Mutating a minibinder against a bacterial FeS cluster biogenesis protein

The target is a bacterial FeS cluster biogenesis domain-containing protein.

Target sequence: MKQKQIFEITDNAAKQIIKSSESTDSKDWPLRIAVNVSEDGKFNYLMGFDQSKEEDLRLKINSVEIIISPDSMIHLKNCKLDFVELDKGKGTREFIFLNPNDPAYTPPDDSLDENITHDL

Starting binder sequence: SSEEMSKQDLMIYFLMNMAAVGKEELEEEGVKIPAELYRVPGEPSEEEAKAALREYYEFMEKNEKKLRKAFKKVGMEDDFDELIRLFKEALSQ

The predicted pose of the binder on its target:
Amino acid sequence: MKQKQIFEITDNAAKQIIKSSESTDSKDWPLRIAVNVSEDGKFNYLMGFDQSKEEDLRLKINSVEIIISPDSMIHLKNCKLDFVELDKGKGTREFIFLNPNDPAYTPPDDSLDENITHDL
Amino acid sequence: SSEEMSKQDLMIYFLMNMAAVGKEELEEEGVKIPAELYRVPGEPSEEEAKAALREYYEFMEKNEKKLRKAFKKVGMEDDFDELIRLFKEALSQ
């Protein structure tokens, strides 16, 4: 088993990011990953090719160069970026953030509903 | 897990801790993180990773008093001690 990464990009996501970089002529631009947390605690994710800033975290993961601002870094620990089919029957794929810091996150393999009732 | 953090992950962990303390708290203590430390090596050889990690450690040593004060102000002094310990351990390998 490989070491757990603080931020992970799956092969599916990396392939799609590289494809998008080529198709939009953005090969010279790293991918910005951002998280904006609303006042009600909702996580809003943004992805886009962008020019790096001095204080952006800059790293290369799975052949993808990414940048993350300090304001977003604190919300992305142990996050995994994947590219999966969510719309059954259409075969379309979307980027998803598997992020344990996000209150709305439900782990994909173990989504137990803990609505415990007192039936007595 | 039973797995150790890689040297690359330790450099990312450093930056996440600095972001958690906050730019304003660090600046109040007179600490500015050098721009080169935000550039984590992408696919370093073992030798390159160790050399890069040493730069982060040397920055922490040089600024230890200021950093400790900033971390303490936000309740993260234990996190600072862990950061130092992990870097020492990784550099001894």
């Amino acid at each position: 088993m490989k070491q757990k990464q603080i931020f992970e990009i799956t092969d599916n996501a990396a392939k799609q990011i590289i494809k998008s970089s080529e198709s939009t002529d953005s090969k010279d631009w790293p991918l910005r990953i951002a998280v904006n947390v609303s006042e009600d605690g909702k996580f809003n994710y943004l992805m886009g090719f962008d020019q790096s800033k001095e204080e952006d975290l800059r790293l290369k993961i799975n052949s993808v160069e990414i940048i993350i601002s300090p304001d977003s870094m604190i919300h992305l620990k142990n996050c995994k970026l994947d590219f999966v089919e969510l719309d059954k029957g259409k075969g379309t794929r979307e980027f998803i953030f598997l992020n344990p810091n996000d209150p709305a996150y439900t782990p994909p393999d173990d989504s137990l509903d803990e609505n415990i009732t007192h039936d007595l | 897990s039973s797995e150790e953090m890689s040297k690359q992950d330790l450099m990312i962990y450093f930056l996440m801790n600095m972001a958690a303390v906050g730019k304003e708290e660090l600046e109040e203590e007179g600490v500015k993180i050098p721009a080169e430390l935000y550039r984590v090596p992408g696919e370093p050889s073992e030798e390159e990773a160790k050399a890069a990690l040493r730069e982060y450690y040397e920055f922490m040593e040089k600024n230890e008093k200021k950093l400790r004060k900033a971390f303490k102000k936000v309740g993260m002094e234990d996190d600072f001690d862990e950061l130092i310990r992990l870097f020492k351990e990784a550099l001894s390998q």

All structures here are predicted, and every effect on binding is computed from them rather than measured.

The first mutant makes the changes M5E/Y38G in the starting binder, and the predicted effect is strongly negative. Beforehand, binder M5 rests on target I6, while Y38, in a binder loop, lies against target E55 and D56 and forms a backbone hydrogen bond with target R58. The mutant cannot be placed reliably on the target. Glutamate may suit the nonpolar isoleucine poorly, and glycine may loosen the loop, but the two effects cannot be separated. The starting design remains the running best.

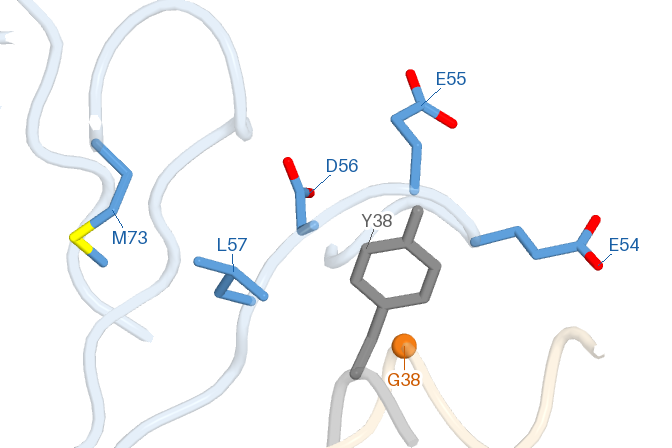
Binder change Y38G near target E54, E55 and D56, with the old side chain in gray, the new one in orange and target residues in blue. Dashes in these pictures mark polar contacts in a single prediction; only those that persist from model to model count as bonds in the text.

For M16E/Y38I/V40I, the predicted effect is also negative and large. M16, on the binder's first helix, normally touches target I6 and K77, and binder V40 meets target L57 while pairing its backbone with target R58. No dependable bound structure emerges for the mutant. Partly burying a charge at position 16 could be costly, as could fitting two isoleucines into the loop. The changes are dropped.

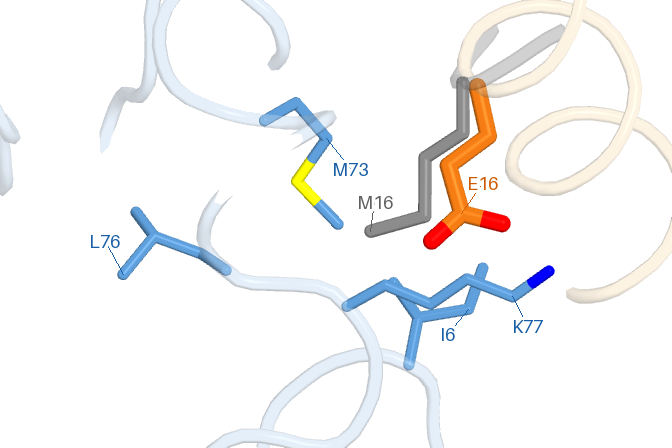
Binder change M16E with target I6, M73, L76 and K77.

S2L/K7A/Y38N has a positive predicted effect. Binder positions 2 and 7 make no lasting contact with the target before or after. N38 keeps the tyrosine's contact with target D56 and its backbone bond to target R58, gives up target E55, and adds a hydrogen bond to the backbone of target E54. That bond plausibly helps offset the loss of a salt bridge between binder K23 and target E55, although the other changes may contribute indirectly. This mutant becomes the running best.

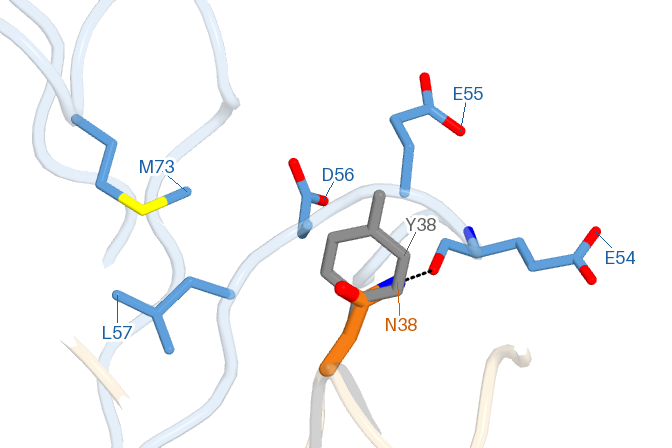
Binder change Y38N beside target E54, E55, D56 and L57.

Adding E4K/K32R/N38I gives a strongly negative predicted effect. In the running best, binder E4 and K32 only graze target Q3 and E54, respectively, whereas N38 is well engaged. Isoleucine has no polar side-chain group to offer the backbone of target E54, which makes N38I the likeliest cause. The mutant yields no trustworthy complex in which to check this, and it is set aside.

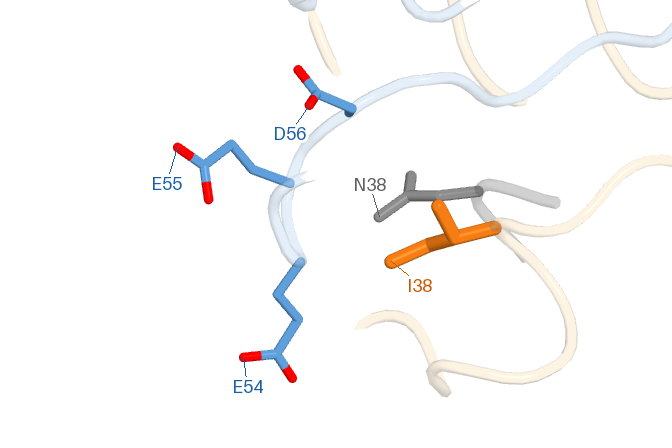
Binder change N38I next to target E54, E55 and D56.

The predicted effect of D9L/K32Y/A35G is likewise strongly negative. D9, on the binder's first helix, sits against target Q5 and I6 and hydrogen bonds to the backbone of the latter. Binder A35 contacts target E54, which K32 just brushes. The mutant's position on the target is uncertain, but a leucine side chain cannot accept a hydrogen bond as aspartate does, and glycine may make the loop more mobile. The running best is unchanged.

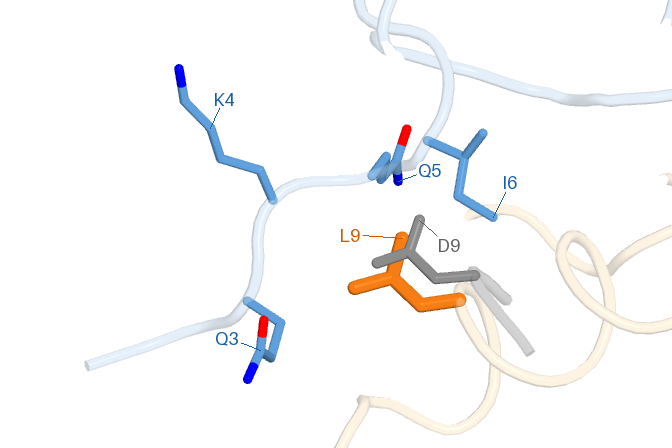
Binder change D9L alongside target Q3, K4, Q5 and I6.

With D9E/Y13F, the predicted effect is negative by a wide margin. Both changes are chemically conservative, yet no reliable binding arrangement is found. Binder Y13, which loses its hydroxyl, makes only glancing contact with target K77 in the running best. Glutamate keeps the charge of D9 but is one methylene longer, which may misplace it for bonding to the backbone of target I6. Reach may therefore matter at position 9, though Y13F could share the blame. Neither change is kept.

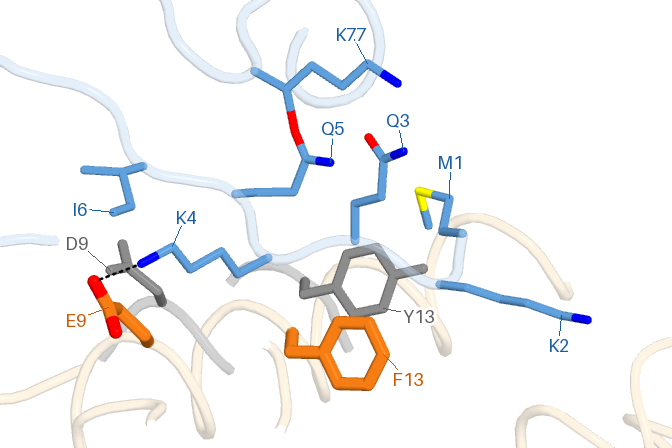
Binder changes D9E/Y13F with target residues M1 through I6 and K77.

Next comes N17V/N38R, whose predicted effect is positive. Binder position 17 has no steady partner on the target as either residue. R38 preserves the hydrogen bonds to the backbones of target E54 and R58, and it leans on target L57 in place of D56. Arginine combines a polar tip with a long hydrocarbon stem, which may suit an acidic loop bordered by a leucine. V17 could also be acting within the binder. Both changes join the running best.

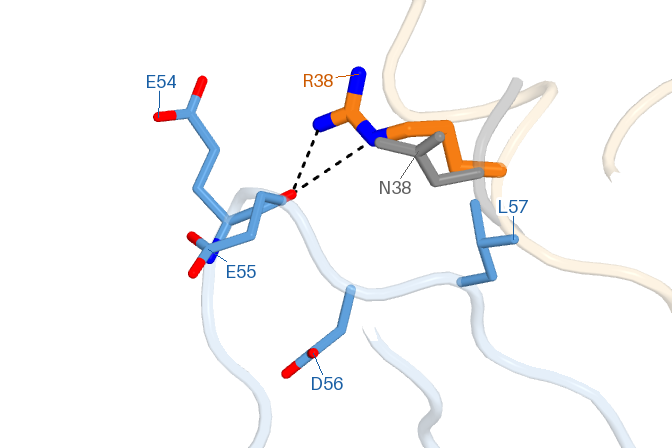
Binder change N38R near target E54, E55, D56 and L57.

L15G/A19S produces a large negative predicted effect. On the binder's first helix, L15 covers target L57 and A19 sits against target P70. In the mutant, G15 scarcely reaches target L57 and M73, S19 lies against target M73 instead of P70, and binder R38 also loses target L57. New contacts from binder D9, Y13 and M16 to target Q5, K77 and L76, respectively, do not compensate. A reasonable reading is that target L57 needs hydrophobic cover, and both new residues also tend to weaken helices. The mutant is discarded.

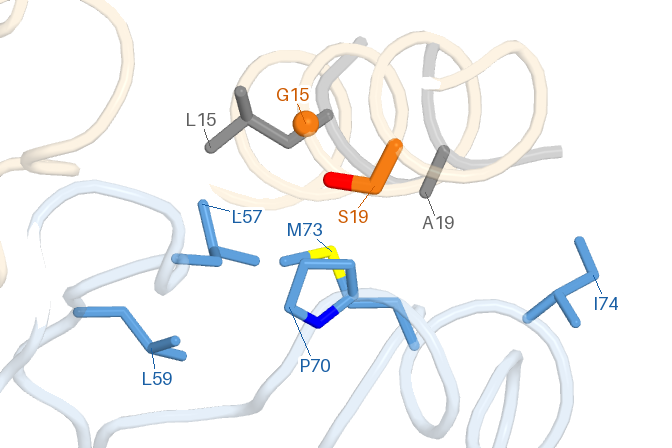
Binder changes L15G/A19S among target L57, L59, P70, M73 and I74.

For E4K/V40I, the predicted effect is strongly negative. Binder position 4 touches target M1 as either residue. In the running best, binder V40 rests on target L59 and pairs its backbone with target R58 and K60. I40 moves onto target L57 and loses the bond to K60, while binder R38 shifts from target L57 to E55. The extra methyl group seems to disturb the loop's alignment along the target strand, although the charge reversal at position 4 may also count. The binder keeps E4 and V40.

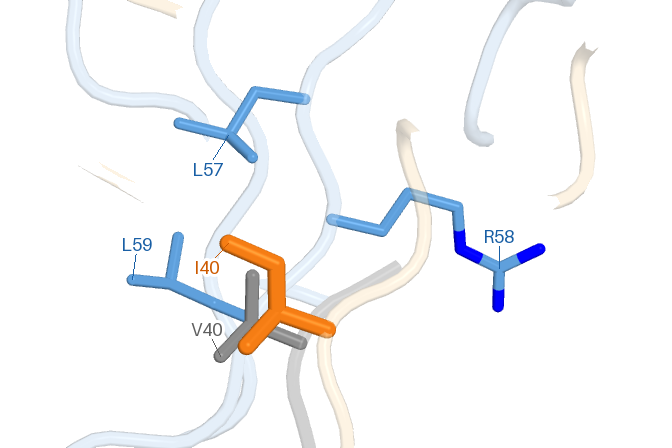
Binder change V40I against target L57, R58 and L59.

The mutant A35R/D78E has a positive predicted effect. Neither loop position 35 nor position 78, on the binder's fourth helix, holds a steady target contact in the running best or the mutant, so the contacts do not explain the gain. An influence on the binder's own conformation or on longer-range electrostatics is possible. Both changes are carried forward.

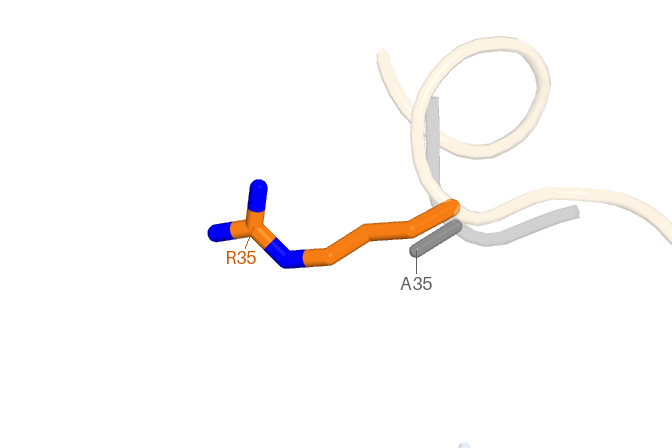
Binder change A35R, with no target residue near enough to be drawn.

Y13D/R39D/P41Q gives a negative predicted effect. Binder R39 lies against target R58, despite their like charges, and forms a salt bridge with target E65. D39 loses that bridge and hardly meets R58, and Q41 gives up the proline's faint contact with target K60. D13 stays on target I6 and gains a salt bridge to target K77, while binder R35 now engages target K53, E54 and D56. However, binder M16 leaves target M73, and R38 loses both the hydrogen bond and the salt bridge it makes with target E54 in the running best. The losses apparently outweigh the gains, and the mutant is not kept.

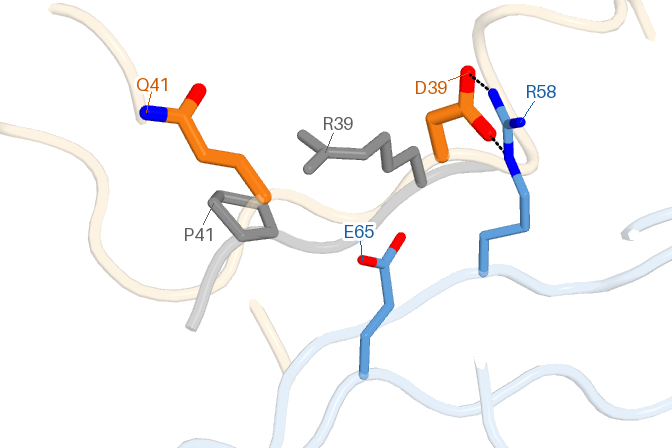
Binder changes R39D/P41Q with target R58 and E65.

The predicted effect of E3D/E4I/A19L is sharply negative. Binder E3 has no regular target contact and E4 only skims target M1 and K2, but A19 sits directly against target P70. No credible complex is obtained for the mutant. Leucine may be too bulky for the space that alanine fills, pushing the helix away, though the changes near the binder's N-terminus cannot be excluded. The running best stands.

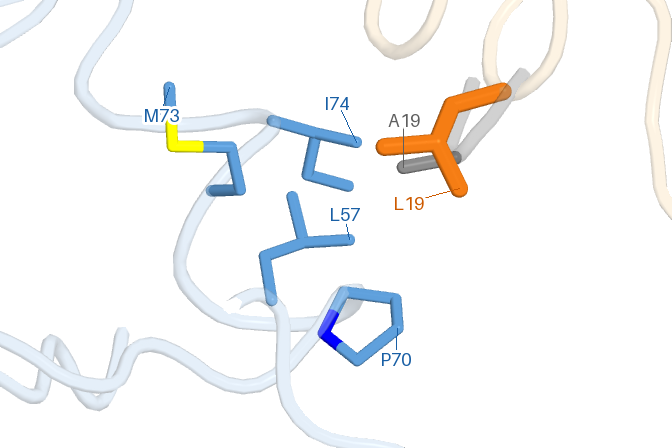
Binder change A19L facing target L57, P70, M73 and I74.

With K32L/V40N, the predicted effect is again strongly negative. Binder position 32 has no stable target contact in either form. N40 still touches target L59, pairs with the backbone of target R58 and bonds to the backbone of target K60, although this last bond is no longer between two backbones. The contacts change little for so large an effect. A polar amide is probably a poorer neighbor for target L59 than valine, and L32 might affect the binder's fold. Both changes are dropped.

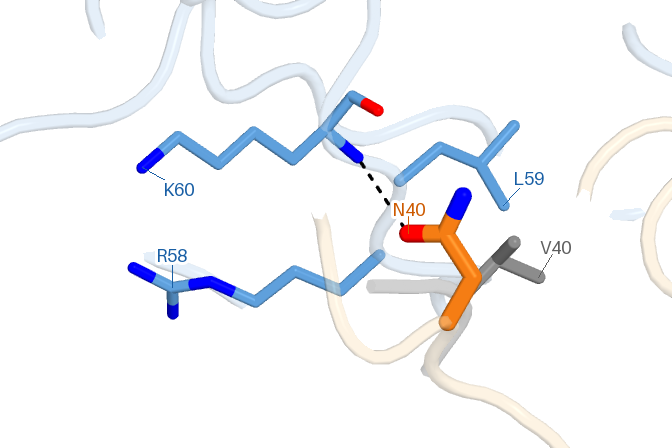
Binder change V40N beside target R58, L59 and K60.

E4K/E24G/G42A carries a large negative predicted effect. The light contact at binder position 4 moves from target M1 and K2 to target Q3 and K4, and position 24 has no steady contact either way. A42 presses on target K60 more fully than glycine does, and binder K23 regains its salt bridge to target E55, but V40 loses its backbone bond to target K60. Alanine may distort the loop, and glycine may destabilize the binder's second helix. None of the changes is retained.

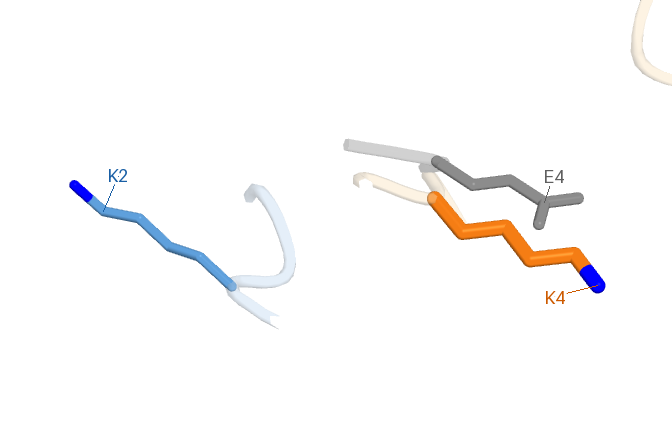
Binder change E4K near target K2.

For Q8A/P41W, the predicted effect is heavily negative. Binder Q8 hydrogen bonds to the backbone of target K60, a residue that binder P41 touches lightly. The mutant has no well-defined placement on the target. Alanine removes the bonding amide, and tryptophan adds bulk while releasing proline's restraint on the loop, so either could upset this end of the target strand. The running best stays as it is.

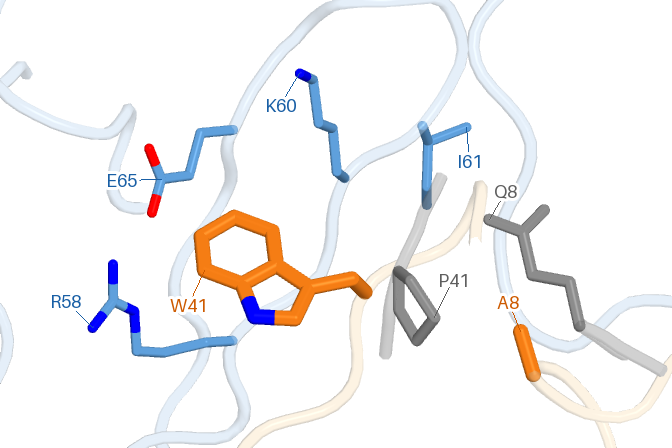
Binder changes Q8A/P41W with target R58, K60, I61 and E65.

A19S/R38I/V40I has a strongly negative predicted effect. It alters the binder residues that meet target P70, target E54 and L57, and target R58 through K60, respectively, and no convincing complex results. I38 cannot reproduce arginine's salt bridge to target E54. Each new residue has appeared in an earlier unfavorable mutant, but never alone, so their shares remain unknown. The changes are not adopted.

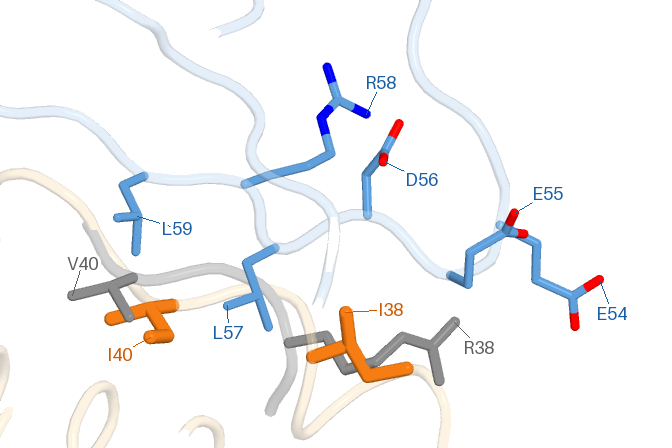
Binder changes R38I/V40I along target residues E54 through L59.

The best design overall is thus the one reached with A35R/D78E. It differs from the start by S2L/K7A/N17V/A35R/Y38R/D78E, the combined predicted effect is strongly positive, and its interface is modelled with confidence.

Final binder sequence: SLEEMSAQDLMIYFLMVMAAVGKEELEEEGVKIPRELRRVPGEPSEEEAKAALREYYEFMEKNEKKLRKAFKKVGMEEDFDELIRLFKEALSQ

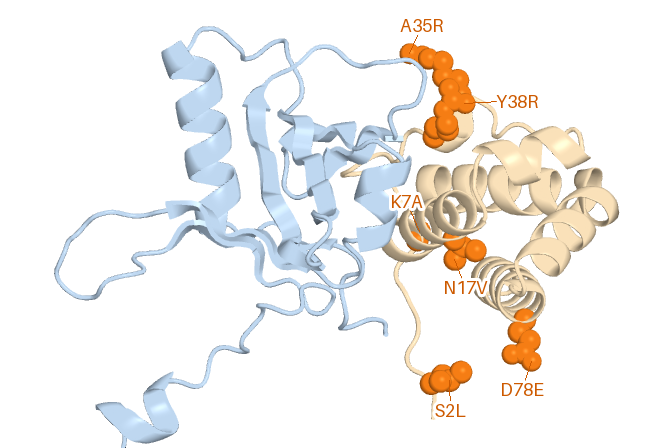
The whole final complex, with the target in pale blue, the binder in pale orange and the side chains that differ from the start as orange spheres.

The predictions favor a binder that holds this target with a helix and a loop, although every mutant combines changes and so preferences at single positions are inferences. On the helix side, hydrophobic M5, I12, Y13, L15 and M16 cover target I6, L57, L59, I61 and M73, and a small alanine at position 19 fits against target P70. Polar side chains complete this face, with binder Q8 and the short D9 bonding to the backbones of target K60 and I6, respectively.

In the loop, the predictions favor backbone pairing of binder positions 38 and 40 with the target strand at R58 and K60. Position 38 does best with a side chain that can hydrogen bond, especially arginine, which reaches both target E54 and L57. Arginine at position 39 complements target E65, and valine at position 40 appears to have the size and nonpolar character suited to target L59.

The predictions disfavor mutants with glycine or isoleucine at binder position 38, isoleucine or asparagine at 40, leucine or glutamate at 9, and serine or leucine at 19. The same holds for those that place acids at 5, 16 or 39, trim the side chains at 8 or 15, or replace P41 or G42. Extra contacts elsewhere are not predicted to make up for lost hydrophobic cover or broken backbone pairing.